# A nanobody on the helical face of a Geobacteraceae phosphoesterase

The starting design, a 121-residue nanobody, sat across a helical patch of a Geobacteraceae phosphoesterase, using its framework as well as its CDR loops.

Starting binder: QWQLVESGGGLVQAGGSLRLSCTASGFTVDKEIMGWYRQTAGNEREWVALIFKGDVAFYADSVKGRFTISRDNAKNTVYLQMNSLKPEDTAVYYCTALDFDRGRGKPHMYWGQGTPVTVSS

Target: MRLLVISDSHGNYAHAFRAHQMAGDVDGIIHLGDGSEDARMLEEVLGVTVHKVAGNCDFDRGLPAELTLELGECRILATHGNRERVKSGLKELIGKGIEAKASVVLYGHTHLPAVEAAQGMLLVNPGPLKEGLAGSFAIVTIHGATASAKLYPI

The predicted pose of the binder on its target:
């Protein structure tokens, strides 16, 4: 199972579309916030569903602050990361992941792509798609109870 | 009110070429995401090509390298140049404009009437 993870597009819907094309066939798509309108553009144009969480720059009142997904035997927690103060370190995010019994935690907000392990969880930040930054996205691969992530430049 | 008028469809032999045109009124093509979709009998419309602000273009894998989307802002027209046509390209081709205004809610797609293309073997 392959999950496309994007974040922080800030109006750069062309890069959101590019990430989707570069990813190829995926079983799910998540946008981690600060670009809910870009995610909606993908949905409308491609006829696909994009899972969305609210970022600090999103004003769409219908978006949750976080999501939990079950893929294979993995539980995935997705959040933008602003409420977990991820710019100041990952302690609160890790705590939330442990409480949720997550195997994978997806976050954004820092504009810094990262894949790291902590407390038995895989922590993934896909990096930003915002114009003017070195853009990136992540593919999270789930095989049973095993999860891995790879970062790709845009 | 937004209108899109396609032209240029027709019958062509495999390996041939056609150029589809889509003339817009009620808006300017340089401000919107423009695209081409196609529909075969009994199926949903499928994406073919999109052109974004700054003339950044994207293509479905089935047409990449054979089709080119472009626009002429002075004529308020979007084109689809279709080369090396195959029988499986036979479809009704629709021009579309995506009305995407940040902060106004979800985007809305406007469609033309469609122009049929038949590729004979």
């Amino acid at each position: 199972m392959r999950l496309l993870v994007i974040s922080d597009s800030h109006g750069n819907y062309a890069h959101a579309f590019r990430a989707h094309q570069m990813a190829g066939d995926v079983d799910g798509i998540i946008h981690l916030g600060d670009g809910s309108e870009d995610a909606r553009m993908l949905e409308e144009v491609l006829g696909v569903t994009v899972h969305k969480v609210a970022g600090n720059c999103d004003f769409d009142r219908g978006l949750p602050a976080e999501l939990t997904l079950e893929l294979g035997e993995c539980r995935i927690l997705a959040t933008h990361g602003n409420r977990e103060r991820v710019k100041s370190g990952l302690k609160e995010l890790i705590g939330k992941g442990i409480e949720a019994k997550a195997s994978v935690v997806l976050y954004g907000h820092t504009h810094l792509p990262a894949v790291e392990a902590a407390q038995g969880m895989l922590l993934v930040n896909p990096g930003p798609l915002k114009e003017g930054l070195a853009g990136s996205f992540a593919i999270v691969t789930i095989h049973g109870a095993t999860a891995s992530a790879k970062l790709y430049p845009i | 009110q937004w209108q899109l008028v396609e032209s240029g469809g027709g019958l062509v032999q495999a390996g041939g070429s056609l150029r589809l045109s889509c003339t817009a009124s009620g808006f300017t093509v340089d401000k919107e995401i423009m695209g081409w979709y196609r529909q075969t009998a009994g199926n949903e419309r499928e994406w073919v090509a999109l052109i974004f602000k700054g003339d950044v273009a994207f293509y479905a894998d089935s047409v990449k390298g054979r089709f080119t989307i472009s626009r002429d802002n002075a004529k308020n027209t979007v084109y689809l140049q279709m080369n090396s046509l195959k029988p499986e390209d036979t479809a009704v081709y629709y021009c579309t404009a995506l009305d995407f205004d940040r902060g106004r809610g979800k985007p809305h797609m406007y469609w033309g009437q469609g122009t049929p293309v038949t590729v004979s073997s």

Numbering runs sequentially along each chain, not by an antibody scheme. Binder Trp47, Leu50, Phe52 and Phe58 gathered around target Phe17, while binder Ile33 lay against target Tyr13 and Met41. CDR3 reached from that tyrosine to a charged stretch including target Glu37, Arg40 and Glu44. All structures and outcomes here were computed, not measured.

## p.Gly103His/p.Met109Leu

Binder Gly103 hydrogen-bonded through its backbone to target Glu37, and binder Met109 rested on target Glu44. The mutant was predicted to bind more tightly than the starting design and became the running best.

Leu109 kept the packing and added a backbone hydrogen bond to target Glu44, while binder Leu98 gained target Val45. His103 found no lasting partner. Better seating around Leu109 may explain the gain, though neither replacement was tested alone.

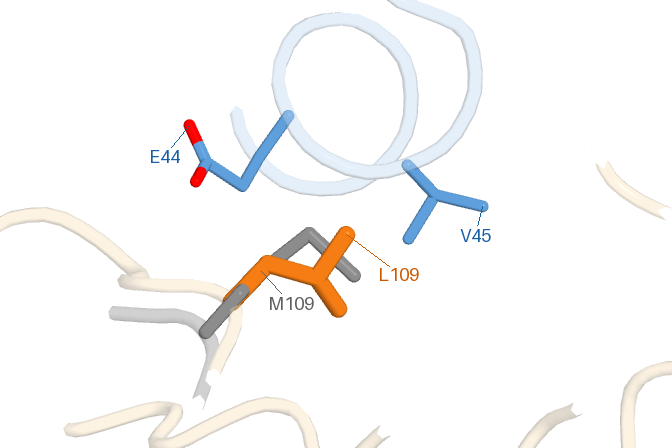
The p.Met109Leu site beside target Glu44 and Val45, with the old side chain gray, the new one orange and target residues blue. Dashes in these pictures mark polar contacts in a single prediction; the text counts only contacts that most of the models share.

## p.Phe100Ala/p.His103Lys

Binder Phe100 covered target Tyr13, Glu37 and Met41, whereas His103 was unengaged. Judged against the running best, the pair conferred greatly diminished predicted binding.

No reliable pose emerged. Removing the ring probably left a nonpolar patch uncovered, with nothing to compensate.

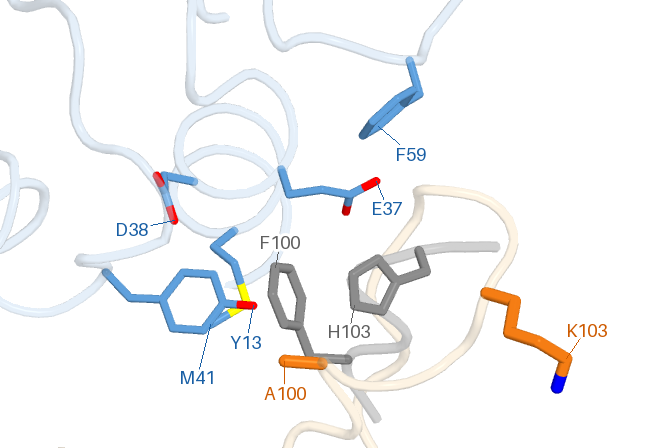
The p.Phe100Ala/p.His103Lys sites with target Tyr13, Glu37 and Met41.

## p.Leu50Tyr/p.His103Arg

Binder Leu50 lay against target Phe17 and Val45, while His103 had no steady contact. Modelled affinity fell sharply relative to the running best.

The binder could not be placed with confidence. Tyrosine may be too bulky for the leucine's space, although the arginine could also have contributed.

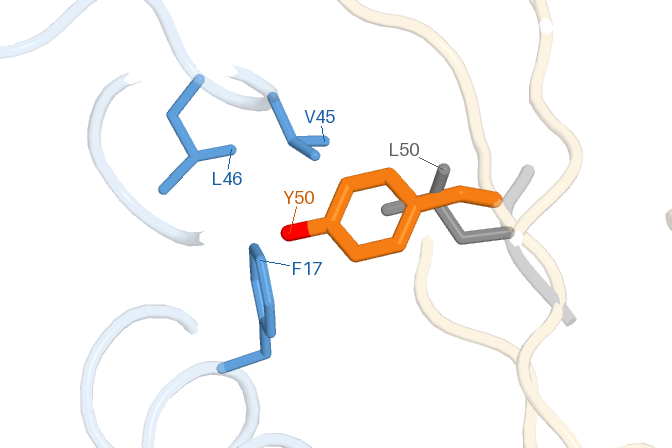
The p.Leu50Tyr site with target Phe17, Val45 and Leu46.

## p.Leu98Thr/p.Phe100Tyr

Binder Leu98 touched target Val45, and binder Phe100 spanned target Tyr13, Glu37 and Met41. Against the running best, the mutant was predicted to lose heavily on binding.

Its docking was uncertain. Both replacements brought hydroxyls into largely nonpolar packing, where they may have lacked hydrogen-bond partners.

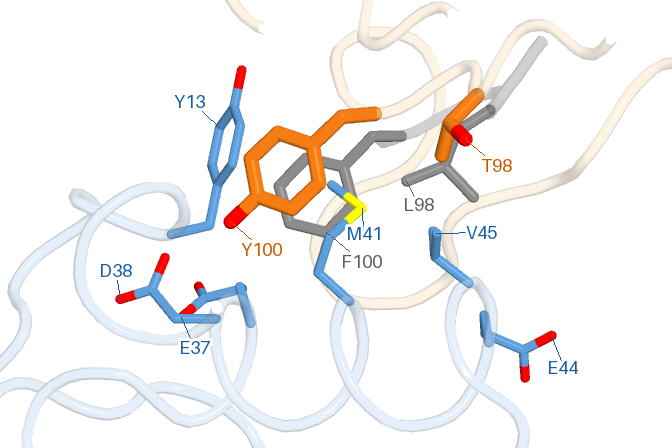
The p.Leu98Thr/p.Phe100Tyr sites with target Tyr13, Glu37, Met41 and Val45.

## p.Phe58Tyr/p.Arg102Gln

Binder Phe58 lay across target Phe17, Arg18 and Gln21; binder Arg102 only grazed target Gly11, Glu37 and Asp38. Binding was computed to be far looser than for the running best.

No convincing arrangement was found. The added hydroxyl may have fitted poorly against the helix, but its effect cannot be separated from the glutamine's.

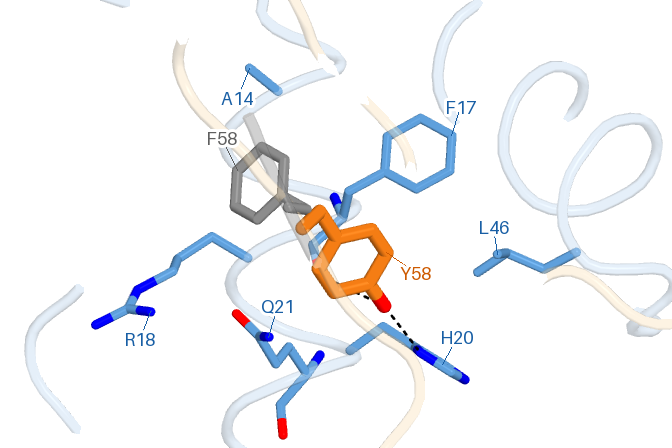
The p.Phe58Tyr site with target Phe17, Arg18 and Gln21.

## p.Leu50Arg/p.Lys53Ile

Binder Leu50 contacted target Phe17 and Val45, and binder Lys53 just brushed target Tyr13. Compared with the running best, these replacements conferred much weaker predicted binding.

The model offered no trustworthy pose. Burying arginine's charge between nonpolar side chains seems the likelier cause.

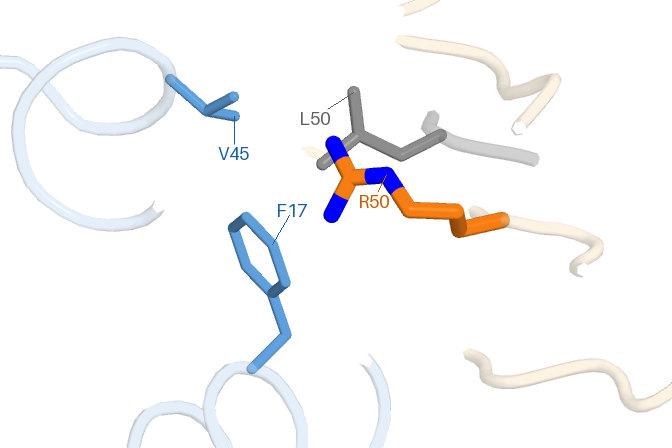
The p.Leu50Arg site with target Phe17 and Val45.

## p.Phe58Gly/p.Leu98Ile

Binder Phe58 met target Phe17, Arg18 and Gln21, and binder Leu98 met target Val45. Expected affinity decreased relative to the running best.

Ile98 kept its contact, but Gly58 hardly reached the helix. Binder Pro107 lost target Arg40, binder Leu109 lost target Glu44, and binder Asp61 came near the like-charged target Asp25. Losing the ring perhaps let the whole nanobody shift.

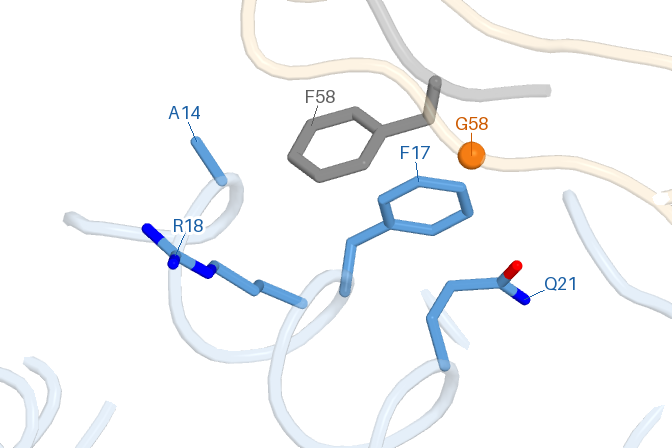
The p.Phe58Gly site with target Phe17, Arg18 and Gln21.

## p.Phe58Leu/p.Arg102Ser

The binder's ring on target Phe17, Arg18 and Gln21 became leucine, and its arginine skimming target Gly11, Glu37 and Asp38 became serine. Against the running best, the prediction was roughly a tie on binding, and the pair was not kept.

Leu58 held target Phe17 and Gln21, while Ser102 had no stable partner. Binder Leu98 gained target Met41, but binder Trp47 and Phe100 lost target Phe17 and Tyr13, respectively. Leucine apparently supplied enough nonpolar bulk, and the arginine was dispensable here.

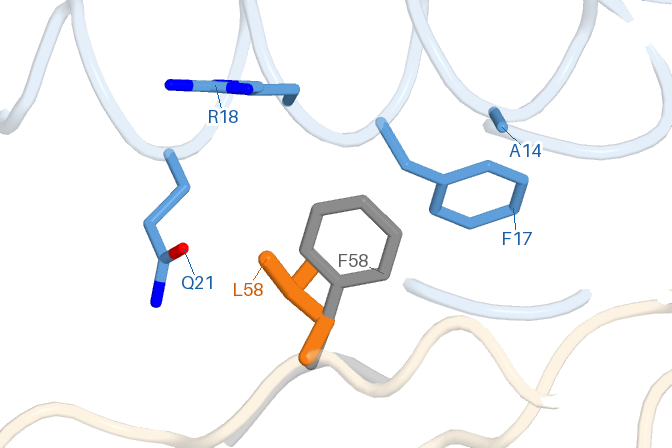
The p.Phe58Leu site with target Phe17, Arg18 and Gln21.

## p.His108Asn/p.Leu109Tyr

Binder His108 lightly touched target Glu44, which binder Leu109 held by packing and a backbone hydrogen bond. The mutant was predicted to bind far more loosely than the running best.

Its placement was unresolved. Tyrosine might have crowded this edge, or asparagine might have altered the shape of CDR3.

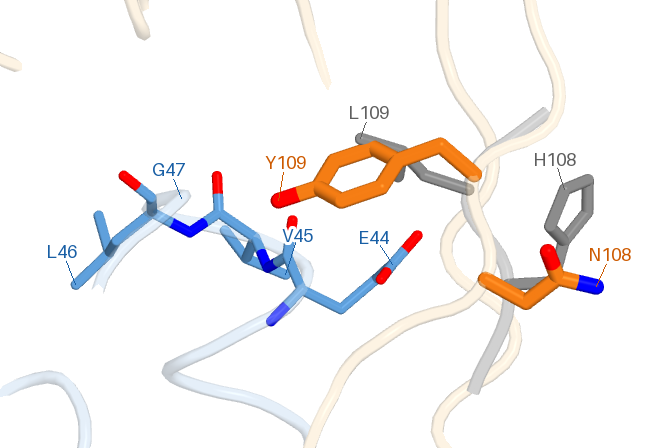
The p.His108Asn/p.Leu109Tyr mutant laid onto the earlier design's pose, near target Glu44 and Val45.

## p.Tyr59Thr/p.His108Asn

Binder Tyr59 made a backbone hydrogen bond to target Gln21, and binder His108 grazed target Glu44. Judged against the running best, the pair conferred severely diminished binding in the model.

No dependable pose resulted. The contacts do not explain this, since threonine could make the same backbone bond. Both mutants carrying Asn108 fared badly, which casts suspicion on it without isolating it.

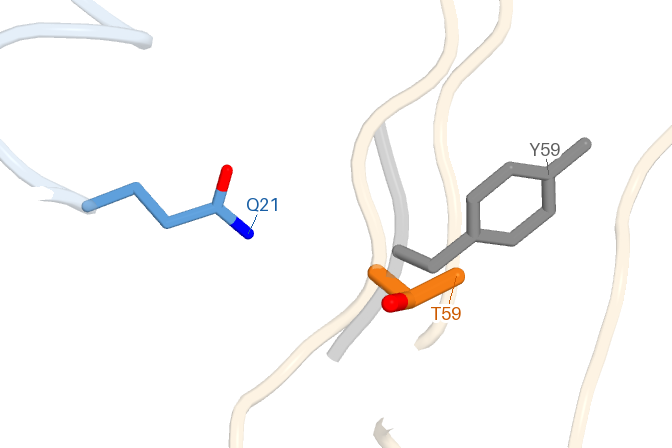
The p.Tyr59Thr site with target Gln21.

## p.Phe52Arg/p.Arg102Phe

Binder Phe52 nestled against target Tyr13, Ala14 and Phe17, while binder Arg102 skimmed target Gly11, Glu37 and Asp38. Computed affinity dropped far below that of the running best.

The complex was poorly defined. Most plausibly, a charged side chain could not stand in for the ring within this aromatic cluster.

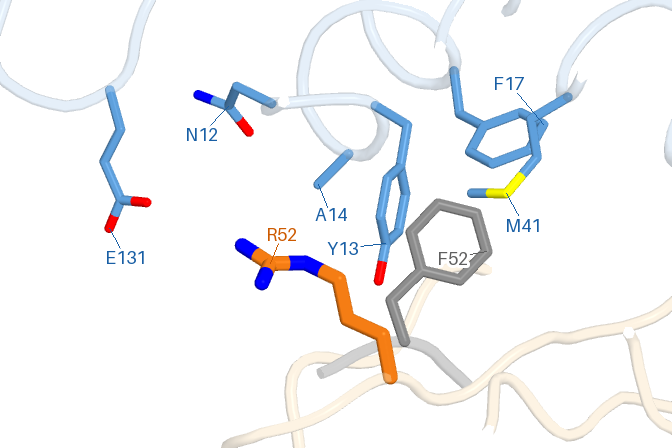
The p.Phe52Arg site with target Tyr13, Ala14 and Phe17.

## p.Phe58Tyr/p.Leu98Trp

Binder Phe58 leaned on target Phe17, Arg18 and Gln21, and binder Leu98 on target Val45. Against the running best, the mutant was expected to lose on binding by a wide margin.

It had no credible docking. Tyr58 had now accompanied two large losses, although tryptophan's bulk could also account for this one.

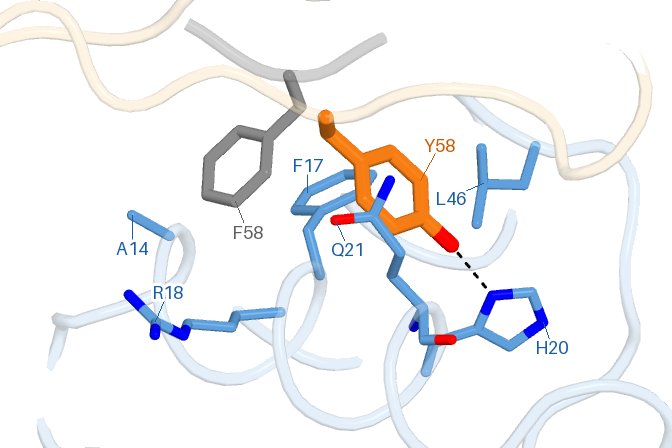
The p.Phe58Tyr site among target Phe17, Arg18, His20 and Gln21.

## p.Ile33Val/p.Lys53Pro

Binder Ile33 rested on target Tyr13, which binder Lys53 scarcely reached. Predicted binding was about on par with the running best, which stayed unchanged.

Val33 preserved the tyrosine contact, and Pro53 made no steady one. The lost methylene and the lysine side chain seemingly contributed little.

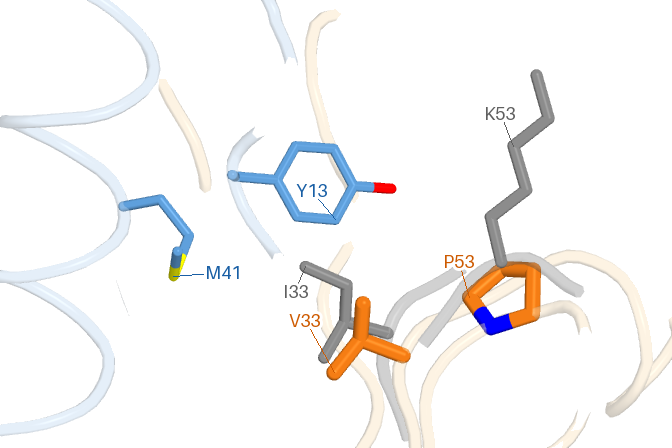
The p.Ile33Val/p.Lys53Pro sites with target Tyr13 and Met41.

## p.Phe100Asn/p.Pro107Phe

Binder Phe100 covered target Tyr13, Glu37 and Met41, and binder Pro107 sat on target Arg40 and Glu44. Judged against the running best, the pair conferred improved predicted binding and was carried forward.

Phe107 now spanned target Tyr13, Glu37, Arg40 and Met41, and Asn100 hydrogen-bonded to the tyrosine. Binder Glu32 and Ile33 gained target Tyr13 and Met41, respectively. Binder Phe58 and Tyr59 released target Gln21, and binder Leu98 left target Val45. The new ring appears to have taken over the old one's job, which could explain why Phe100 was now replaceable.

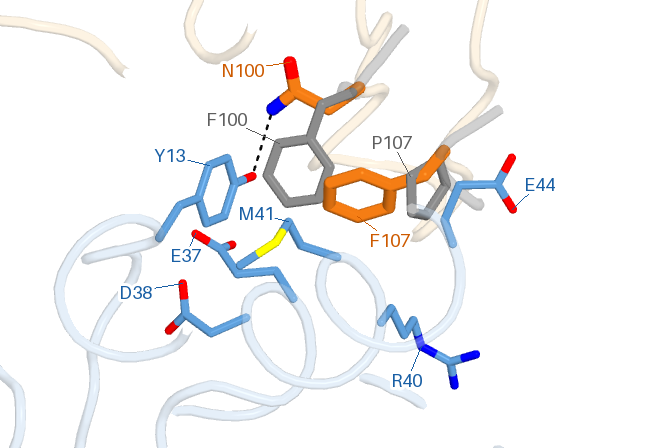
The p.Phe100Asn/p.Pro107Phe sites with target Tyr13, Glu37, Arg40 and Met41.

## p.Leu50Val/p.Phe107Arg

Binder Leu50 touched target Phe17 and Val45, and binder Phe107 bridged target Tyr13, Glu37, Arg40 and Met41. Modelled affinity decreased steeply relative to the running best.

No secure pose remained. Arginine could in principle pair with the glutamate, but losing the ring while shortening the leucine probably weakened both nonpolar patches.

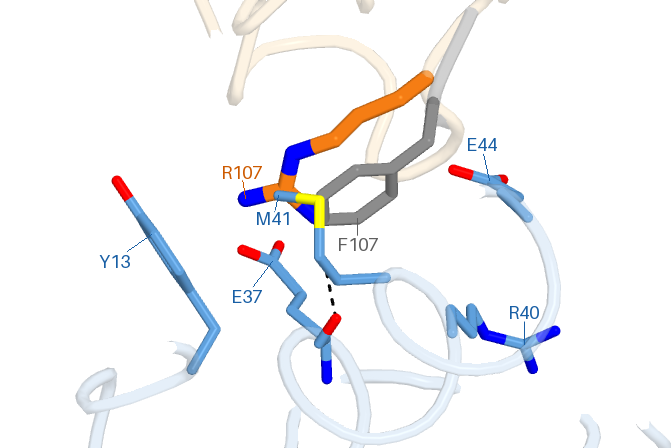
The p.Phe107Arg site with target Tyr13, Glu37, Arg40 and Met41.

## p.Phe58Gln/p.Gly105Gln

Binder Phe58 lay on target Phe17 and Arg18, and binder Gly105 brushed target Arg40. Against the running best, the mutant was predicted to lose badly on binding.

Gln58 touched target Phe17 and Gln21, hydrogen-bonding to the former's backbone, and Gln105 reached target Asp60. Further contacts appeared elsewhere, but binder Trp47 lost target Phe17 and binder Phe107 lost target Tyr13. The new hydrogen bonds apparently could not repay the lost aromatic packing.

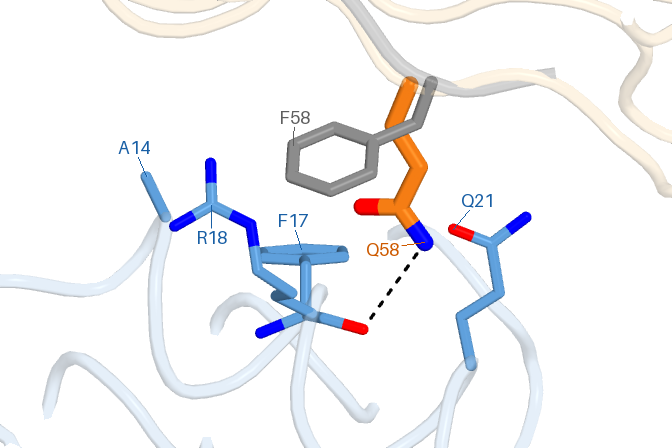
The p.Phe58Gln site with target Phe17, Arg18 and Gln21.

## p.Ala57Ile/p.Asn100Pro

Binder Ala57 had no regular partner, and binder Asn100 hydrogen-bonded to target Tyr13. The mutant was predicted to bind more tightly than the running best and replaced it.

Pro100 rested against that tyrosine, while Ile57 remained unengaged. Binder Val56 gained target Ala14; binder Ile33 and Leu50 lost target Tyr13 and Val45, respectively. Proline may have stiffened CDR3, and isoleucine may have nudged its neighbor, but their shares are unknown.

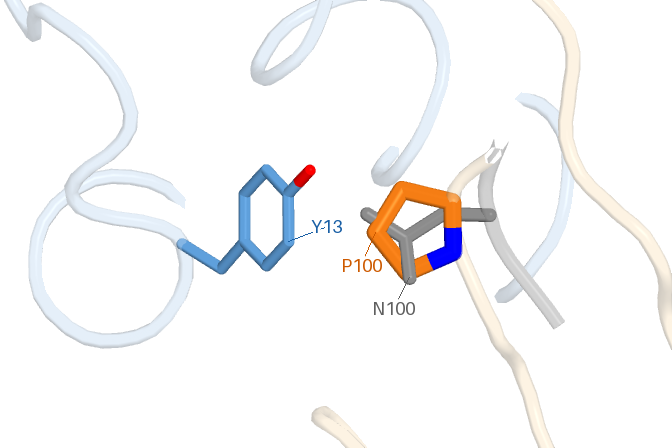
The p.Asn100Pro site with target Tyr13.

## The overall best and what this target wants

The best design carried p.Ala57Ile/p.Phe100Pro/p.Gly103His/p.Pro107Phe/p.Met109Leu. Its interface was modelled with confidence, and its predicted binding was far better than at the start.

Final binder: QWQLVESGGGLVQAGGSLRLSCTASGFTVDKEIMGWYRQTAGNEREWVALIFKGDVIFYADSVKGRFTISRDNAKNTVYLQMNSLKPEDTAVYYCTALDPDRHRGKFHLYWGQGTPVTVSS

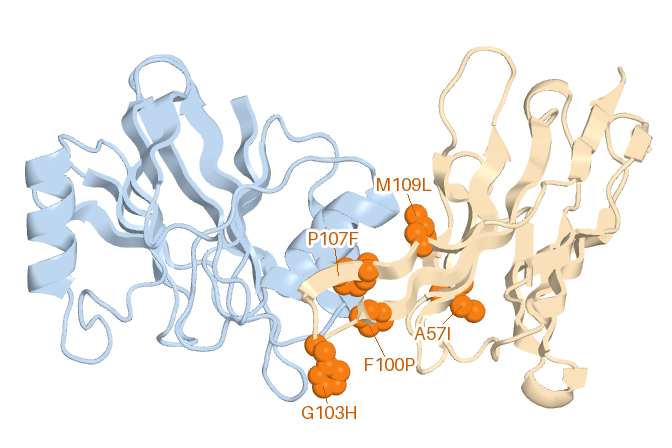
The final complex, with the target pale blue, the binder pale orange and side chains differing from the start as orange spheres.

The predictions favored nonpolar cover over two neighboring patches. Target Phe17 was held by binder Trp47, Leu50, Phe52 and Phe58, with leucine apparently acceptable at 58. Target Tyr13 and Met41 were best served by a CDR3 phenylalanine, preferably at 107 with proline at 100, flanked by binder Glu32 and Ile33. Around these, binder Tyr37 hydrogen-bonded to the backbone of target Val45, and binder Arg102 formed a salt bridge with target Glu37.

The predictions disfavored arginine at binder positions 50, 52 and 107, resizing Leu50, glycine or polar groups at 58, and removing the CDR3 ring without supplying another. Because replacements always came in pairs, these preferences remain inferences, but together they favored well-fitted nonpolar packing over extra hydrogen bonds.